Interviewer: The target is a four helix bundle protein from a Deltaproteobacteria bacterium: MIKGFIAYDLALELHHKAEALELKHHVKDQLTRATLSVALNLAEGSGKPSHPEKRRFYAIAFGSIREVQAIFQLMRIQDKKLIDKADHVAACLYRLVYKPAA

The starting binder is a nanobody: QVQLVETGGGLVQAGGSLRLSCAASGNISNILAMGWFRQAPGKQRELVAAITRLRITKYADSVKGRFTISRDNTKGSVYLQMNSLKPEDTAVYYCAAQTESDYDDEFVYWGRGTQVTVSS

Predicted complex (target, then binder):
């Protein structure tokens, strides 16, 4: 099994959905910077040769997904599918950061 | 629930080609990734190729350049084009799927498998 195989797909889908939200300009900018950070750090981590190197980037991505989730709470986002997608990305990132590779 | 049915297996001479198909039914809109695994007698099941909804692919090193995975998201189908087949490709090939409800990063749904036999 390849850990995180779908994580990048989910992060990219999350980013595109974030770009489509109707939010005040400054909130949308901060949200989309965070969703972009999730995707880009997943991609960079996937390209590293060792688990410790990968983990550094996955940890940055994990911090960014927590920021996304916080913004959703602050803005009282009601879209269950969007919230669940962020939760799924967070679960993938948690495993990439805190669980040994299988 | 998702059900997977493989077709296209069979007997082929070394150097030949086969195309495997896997049809998904049920809740196919939730499928995030589909893939092909194989298991030869006495060996562990191994990933052959996988593809995400956005068509990001992964291949086993042993099949790179010879096998191509593709996907029809509308039909929920995945295909494996196998070229330049070798006797060591002989195995039961299983279709597998990973869905949005499977947060554990695992392929949870599996087909019954189709036998591929490559004679020398």
């Amino acid at each position: 099994m390849i850990k995180g195989f779908i994580a990048y797909d989910l992060a990219l889908e999350l980013h595109h959905k974030a770009e489509a939200l109707e939010l005040k300009h400054h909130v949308k900018d901060q949200l989309t910077r965070a969703t972009l950070s999730v995707a880009l750090n997943l991609a960079e981590g996937s390209g590293k040769p060792s688990h410790p190197e990968k983990r550094r980037f996955y940890a940055i991505a994990f911090g960014s997904i927590r920021e996304v989730q916080a913004i959703f709470q602050l803005m009282r986002i009601q879209d269950k599918k969007l919230i669940d997608k962020a939760d799924h990305v967070a679960a993938c990132l948690y495993r990439l950061v805190y669980k040994p590779a299988a | 629930q998702v059900q997977l049915v493989e077709t296209g297996g069979g007997l082929v001479q070394a150097g030949g080609s086969l195309r495997l198909s896997c049809a998904a039914s049920g809740n196919i809109s939730n499928i995030l990734a589909m893939g092909w695994f194989r298991q030869a007698p006495g060996k562990q099941r191994e990933l052959v190729a996988a593809i995400t909804r956005l068509r990001i692919t992964k291949y086993a090193d042993s099949v790179k350049g010879r096998f191509t995975i593709s996907r029809d998201n509308t039909k929920g189908s995945v295909y494996l084009q196998m070229n330049s087949l070798k006797p060591e490709d002989t195995a039961v090939y299983y279709c597998a799927a990973q869905t949005e409800s499977d947060y554990d990063d695992e392929f949870v749904y599996w087909g019954r498998g189709t036998q591929v036999t490559v004679s020398s």

Where do they meet?

Designer: On a helical surface that includes the target's nonpolar I2, F5 and I6, acidic D9 and E13, and a later stretch from K85 to R95. All three nanobody loops, the CDRs, take part. Numbering is sequential along each chain, without an antibody scheme. Every structure and outcome here is a model's prediction, plausible but never measured.

Interviewer: What does Y103->V do in the binder's CDR3?

Designer: Computed binding goes down. The tyrosine lies against the target's D87, H88 and A91, and hydrogen-bonds to the target's D84 backbone and R95. Valine has neither the reach nor the hydroxyl, which may be why the model cannot place this variant reliably. The starting design remains the baseline, the best so far.

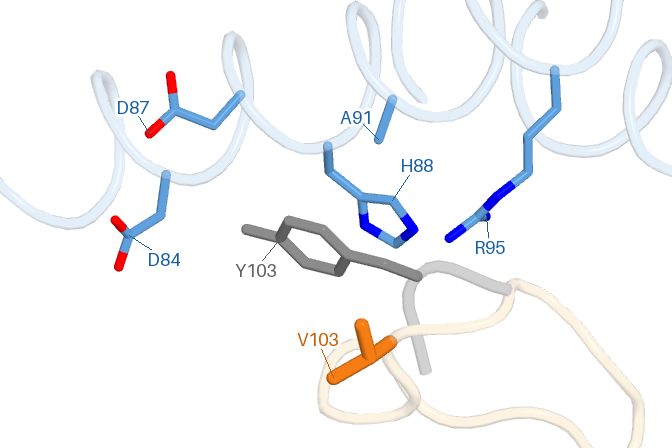
Y103->V near the target's D84, H88, A91 and R95, with the old side chain gray, the new one orange and target residues blue. These views use one predicted model apiece and draw its polar contacts as dashes; the text goes by what most predictions agree on, which may be fewer bonds.

Interviewer: And A33->H + F107->G?

Designer: Computed binding falls steeply, and the pose becomes uncertain. In CDR1, A33 sits against the target's F5, where histidine may be too bulky. F107 in CDR3 has no consistent target contact, though glycine could loosen the loop. Either swap could be responsible.

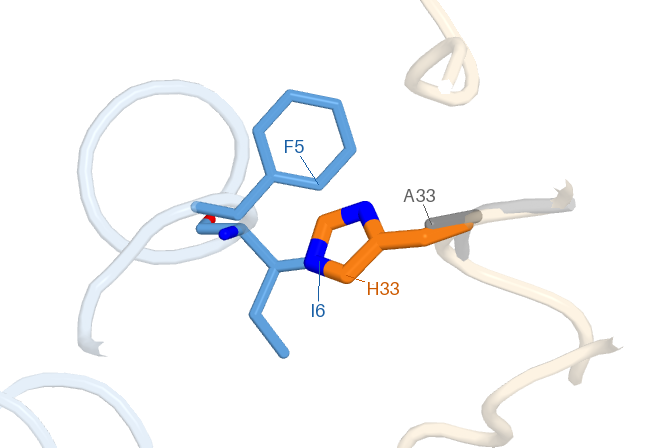
A33->H laid onto the baseline pose, by the target's F5 and I6.

Interviewer: How about D102->Y + Y103->Q, both in CDR3?

Designer: Computed binding stays about level, so the baseline stands. Position 102 only grazes the target's H88 either way. Glutamine at 103 gives up the target's D84, D87 and A91, but keeps the H88 contact and the hydrogen bond from its own backbone to R95. The ring seems dispensable, at least in this pairing.

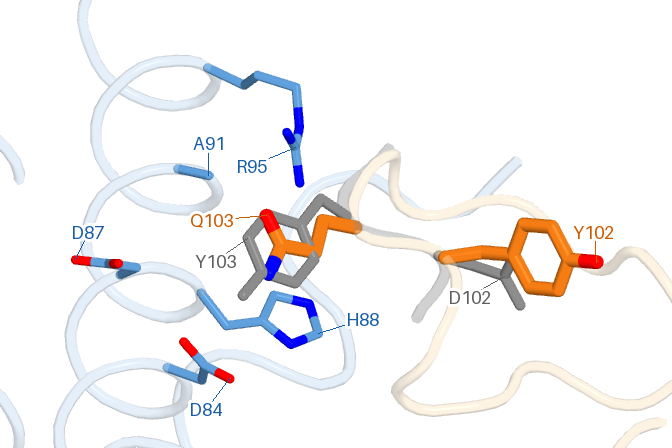
D102->Y + Y103->Q near the target's D87, H88, A91 and R95.

Interviewer: What happens with E100->D + D105->L?

Designer: Computed binding goes up, making this the baseline. The shorter acid at 100 loses a salt bridge to the target's K85, but escapes the like charge of E13 and rests on H88, keeping its backbone hydrogen bond there. Further along CDR3, 105 trades a salt bridge with the target's R95 and a hydrogen bond to G4 for leucine packing against K3, I6, A7 and C92. Covering that largely nonpolar patch plausibly helps, though neither swap is tested alone.

Other contacts move too. The binder's A33 switches from the target's F5 to I6, and the binder's R53 and Y103 lose their hydrogen bonds to the target's D9 and D84, respectively.

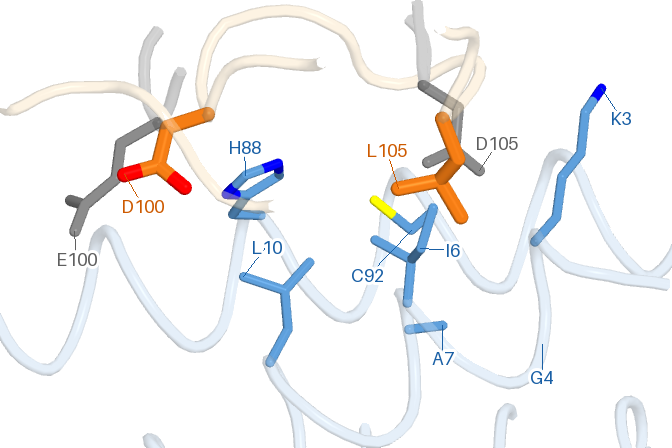
E100->D + D105->L with the target's K3, I6, A7, H88 and C92.

Interviewer: What about R53->S in CDR2?

Designer: It sends computed binding sharply down. Arginine forms a salt bridge with the target's E13, despite the target's positive K85 nearby. Serine is short and neutral, and losing that bridge likely explains why no dependable pose emerges.

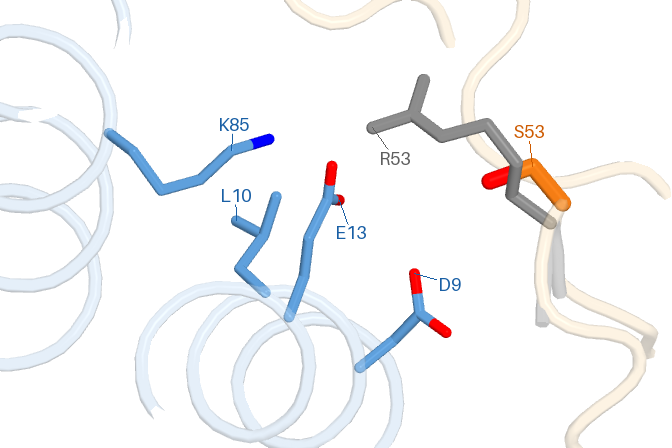
R53->S near the target's D9, E13 and K85.

Interviewer: And R53->K + L105->W?

Designer: Computed binding drops a long way, with the binder's position left in doubt. Lysine keeps the charge but may not match arginine's geometry at the target's E13. Tryptophan may overfill leucine's place by the target's I6, A7 and C92. The pair cannot tell us whether lysine alone would do.

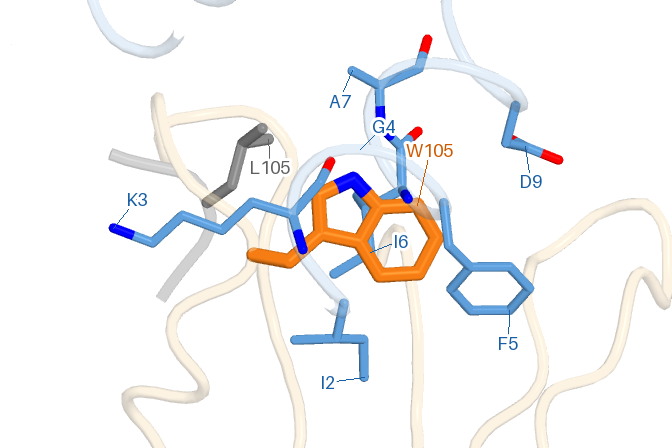
L105->W laid onto the baseline pose, near the target's K3, I6 and A7.

Interviewer: What does Y103->V do on the current baseline?

Designer: Here computed binding goes up, and the valine is carried forward. The tyrosine, already without its bond to the target's D84, was resting on H88, A91 and R95. Valine meets the target's A91, C92 and R95, while the binder's L32 gains contact with the target's D9. This same swap hurt earlier, so the changes at 100 and 105 have apparently reseated the loop in a way that suits a compact nonpolar side chain.

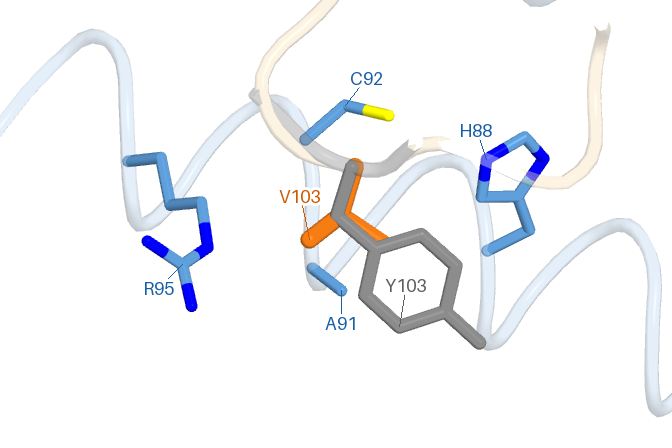
Y103->V beside the target's H88, A91, C92 and R95.

Interviewer: How does D100->L fare?

Designer: Computed binding goes far down, and the model finds no convincing arrangement. The aspartate hydrogen-bonds to the target's H88 through its backbone, which leucine could also do, so the contacts don't explain the loss. Perhaps the small polar side chain helps shape CDR3.

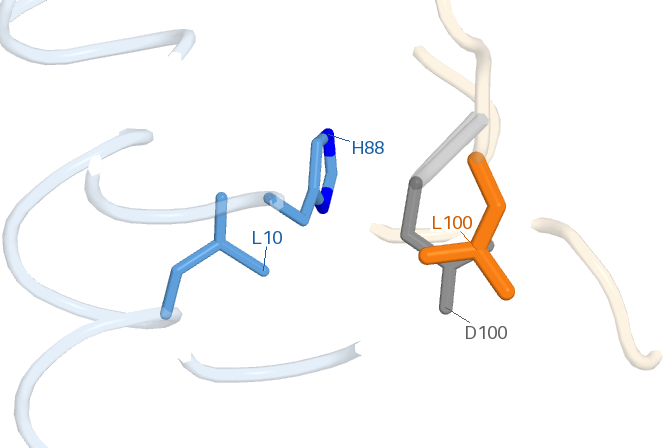
D100->L laid onto the baseline pose, near the target's L10 and H88.

Interviewer: And L54->I + D100->W + L105->F?

Designer: There is a large fall in computed binding, with no trustworthy pose. In CDR2, L54 lies along the target's D9, L12 and E13, and its backbone bonds to D9. Isoleucine branches closer to the backbone and might disturb that fit, while rings at 100 and 105 could crowd the interface. Replacing D100 already hurt on its own, so the other swaps are hard to judge.

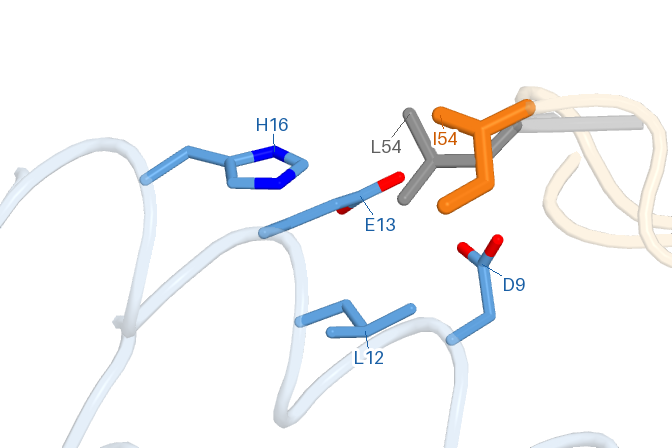
L54->I laid onto the baseline pose, by the target's D9, L12 and E13.

Interviewer: What about F107->V?

Designer: Computed binding goes down heavily. In this baseline, the CDR3 phenylalanine has come to rest against the target's I2 and I6. Valine is nonpolar too, but probably too short to cover them, and the pose is no longer well defined.

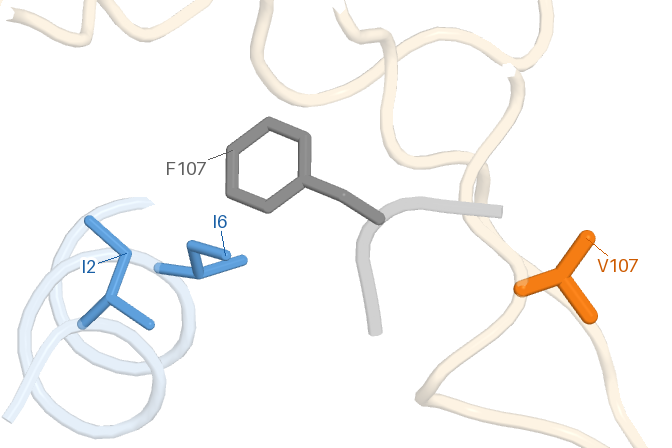
F107->V laid onto the baseline pose, opposite the target's I2 and I6.

Interviewer: And F107->Y?

Designer: That also takes computed binding far down. The ring survives, yet the model cannot settle on a placement. The added hydroxyl may lack room or a polar partner near the target's isoleucines. Together with valine, this suggests the position needs both phenylalanine's size and its nonpolar edge.

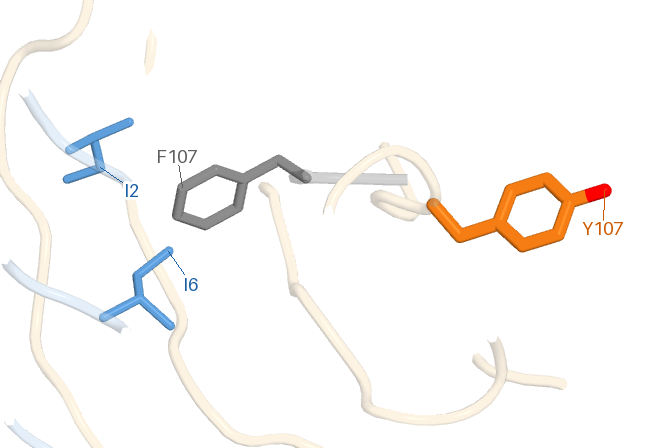
F107->Y laid onto the baseline pose, opposite the target's I2 and I6.

Interviewer: What does L54->E do?

Designer: Computed binding plunges, and the pose turns unreliable. The swap removes leucine's packing against the target's L12 and brings a negative charge toward the target's D9 and E13. Repulsion and lost packing are both likely causes.

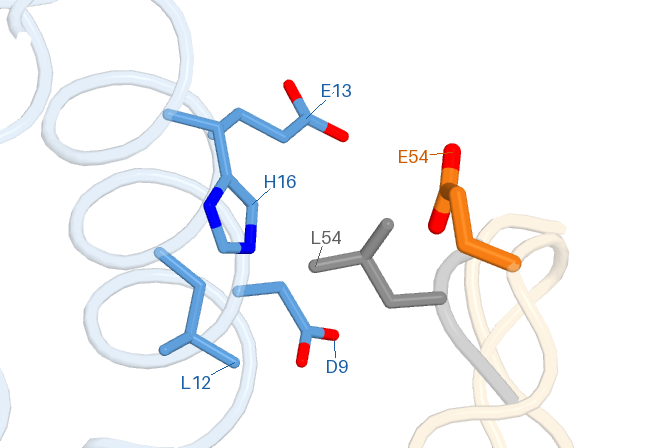
L54->E near the target's D9, L12, E13 and H16.

Interviewer: How about I56->L + Q98->T + S101->N?

Designer: Computed binding goes up, and all three enter the baseline. Leucine at 56, in CDR2, keeps isoleucine's contacts with the target's F5 and Y8 and extends to D9. In CDR3, threonine at 98 meets the target's I6 as glutamine did, while 101 goes from brushing the target's H88 to having no regular partner. A closer fit at 56 is a reasonable guess, but no variant isolates it.

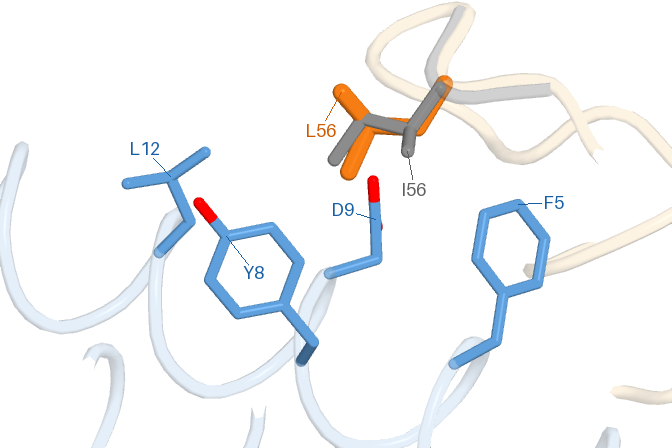
I56->L against the target's F5, Y8, D9 and L12.

Interviewer: And R55->L?

Designer: Computed binding is essentially unchanged, so arginine stays. Neither side chain at this CDR2 position makes lasting contact with the target, which probably explains why removing the charge matters so little.

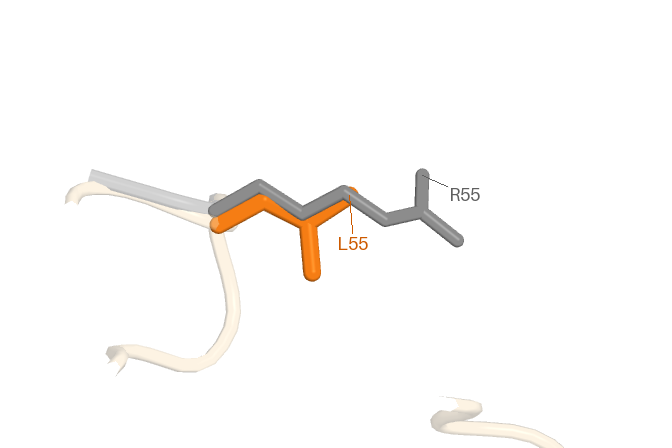
R55->L, with no target residue close enough to draw.

Interviewer: What comes of A50->W + T57->M + Q98's replacement changing again, T98->Y?

Designer: Computed binding goes down by a wide margin, and the binder has no clear seat. In CDR2, A50 only skims the target's I2 and F5, and T57 skims F5. T98 sits against the target's I6. Each swap adds bulk near the same helix, so crowding is plausible, though we cannot say where.

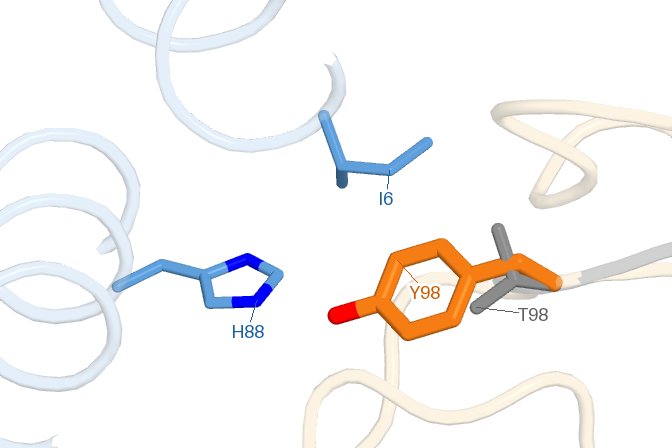
T98->Y near the target's I6 and H88.

Interviewer: What about D104->P in CDR3?

Designer: A steep drop in computed binding follows. Aspartate lies against the target's R95 and forms a salt bridge with it, while its backbone hydrogen-bonds to the target's K3. Proline has no charge or backbone NH, and it restricts the loop, any of which could matter. The pose shifts, leaving proline only glancing contact with the target's H88, C92 and R95.

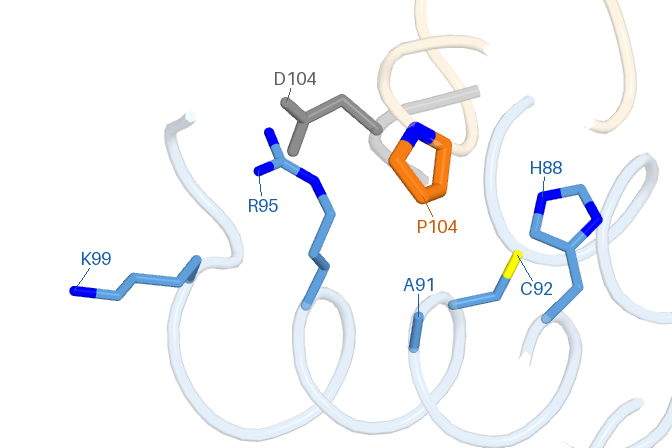
D104->P near the target's H88, C92, R95 and K99.

Interviewer: And R55->L + T99->D?

Designer: Computed binding holds roughly steady, and neither swap is kept. Position 55 in CDR2 and position 99 in CDR3 have no stable target partners before or after. The binder's V103 picks up the target's C92 and the binder's T98 loses the target's I6, with little net effect.

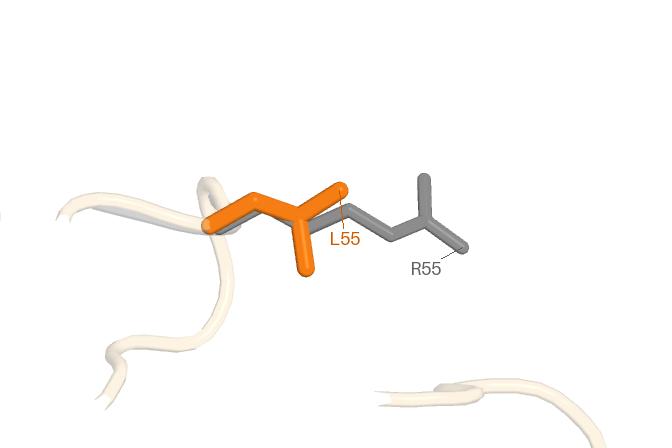
R55->L, with no target residue near enough to be shown.

Interviewer: What does R53->I + L56->A + T57->P do?

Designer: Computed binding goes sharply down, without a credible pose. Isoleucine cannot form the salt bridge to the target's E13, alanine is too short to cover the target's F5 and Y8 as leucine does, and proline may distort CDR2. The result fits the earlier loss with serine at 53, but the blame could be shared.

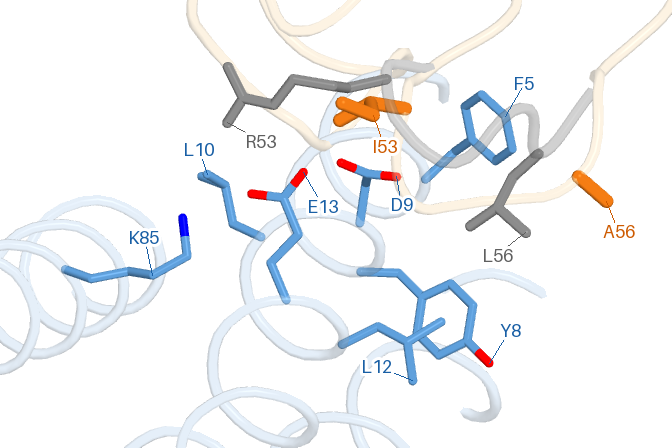
R53->I + L56->A laid onto the baseline pose, near the target's F5, Y8, E13 and K85.

Interviewer: Which design comes out best overall?

Designer: The one carrying I56->L + Q98->T + E100->D + S101->N + Y103->V + D105->L. Its computed binding is far above the starting design's, and its interface is predicted with confidence.

Its sequence is: QVQLVETGGGLVQAGGSLRLSCAASGNISNILAMGWFRQAPGKQRELVAAITRLRLTKYADSVKGRFTISRDNTKGSVYLQMNSLKPEDTAVYYCAATTDNDVDLEFVYWGRGTQVTVSS

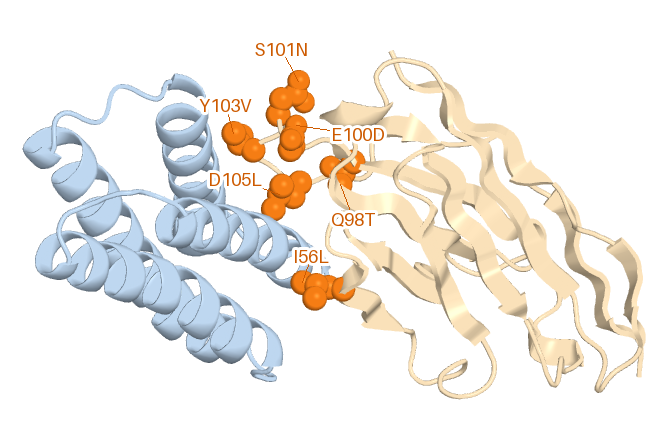
The whole final complex, with the target pale blue, the binder pale orange and side chains that differ from the start as orange spheres.

Interviewer: So what does this target want from a binder?

Designer: The predictions favor well-fitted nonpolar cover over the target's first helix. That means binder F107 on I2 and I6, L105 reaching I6, A7 and C92, L56 on F5 and Y8, and L54 by L12. The binder's L32, A33 and T98 also gather around the target's I6. With D100 and L105 in place, a compact valine at 103 suits the target's A91 and R95.

Around that core, they favor specific polar partners: binder R53 for the target's E13, D104 for R95 and E106 for K3. The binder's T52 and the backbone of L54 hydrogen-bond to the target's D9, and the backbone of the binder's D100 bonds to the target's H88.

They argue against an acid at binder position 54, losing the arginine at 53, leucine at 100, proline at 104, and shrinking 107 or giving it a hydroxyl. Larger rings at 33, 50, 98, 100 and 105 look risky, though they appear only alongside other swaps. Positions 55, 99 and 102 seem tolerant. Any preference can depend on its neighbors, as 103 shows, so a rejected swap can deserve another look once the loop around it changes.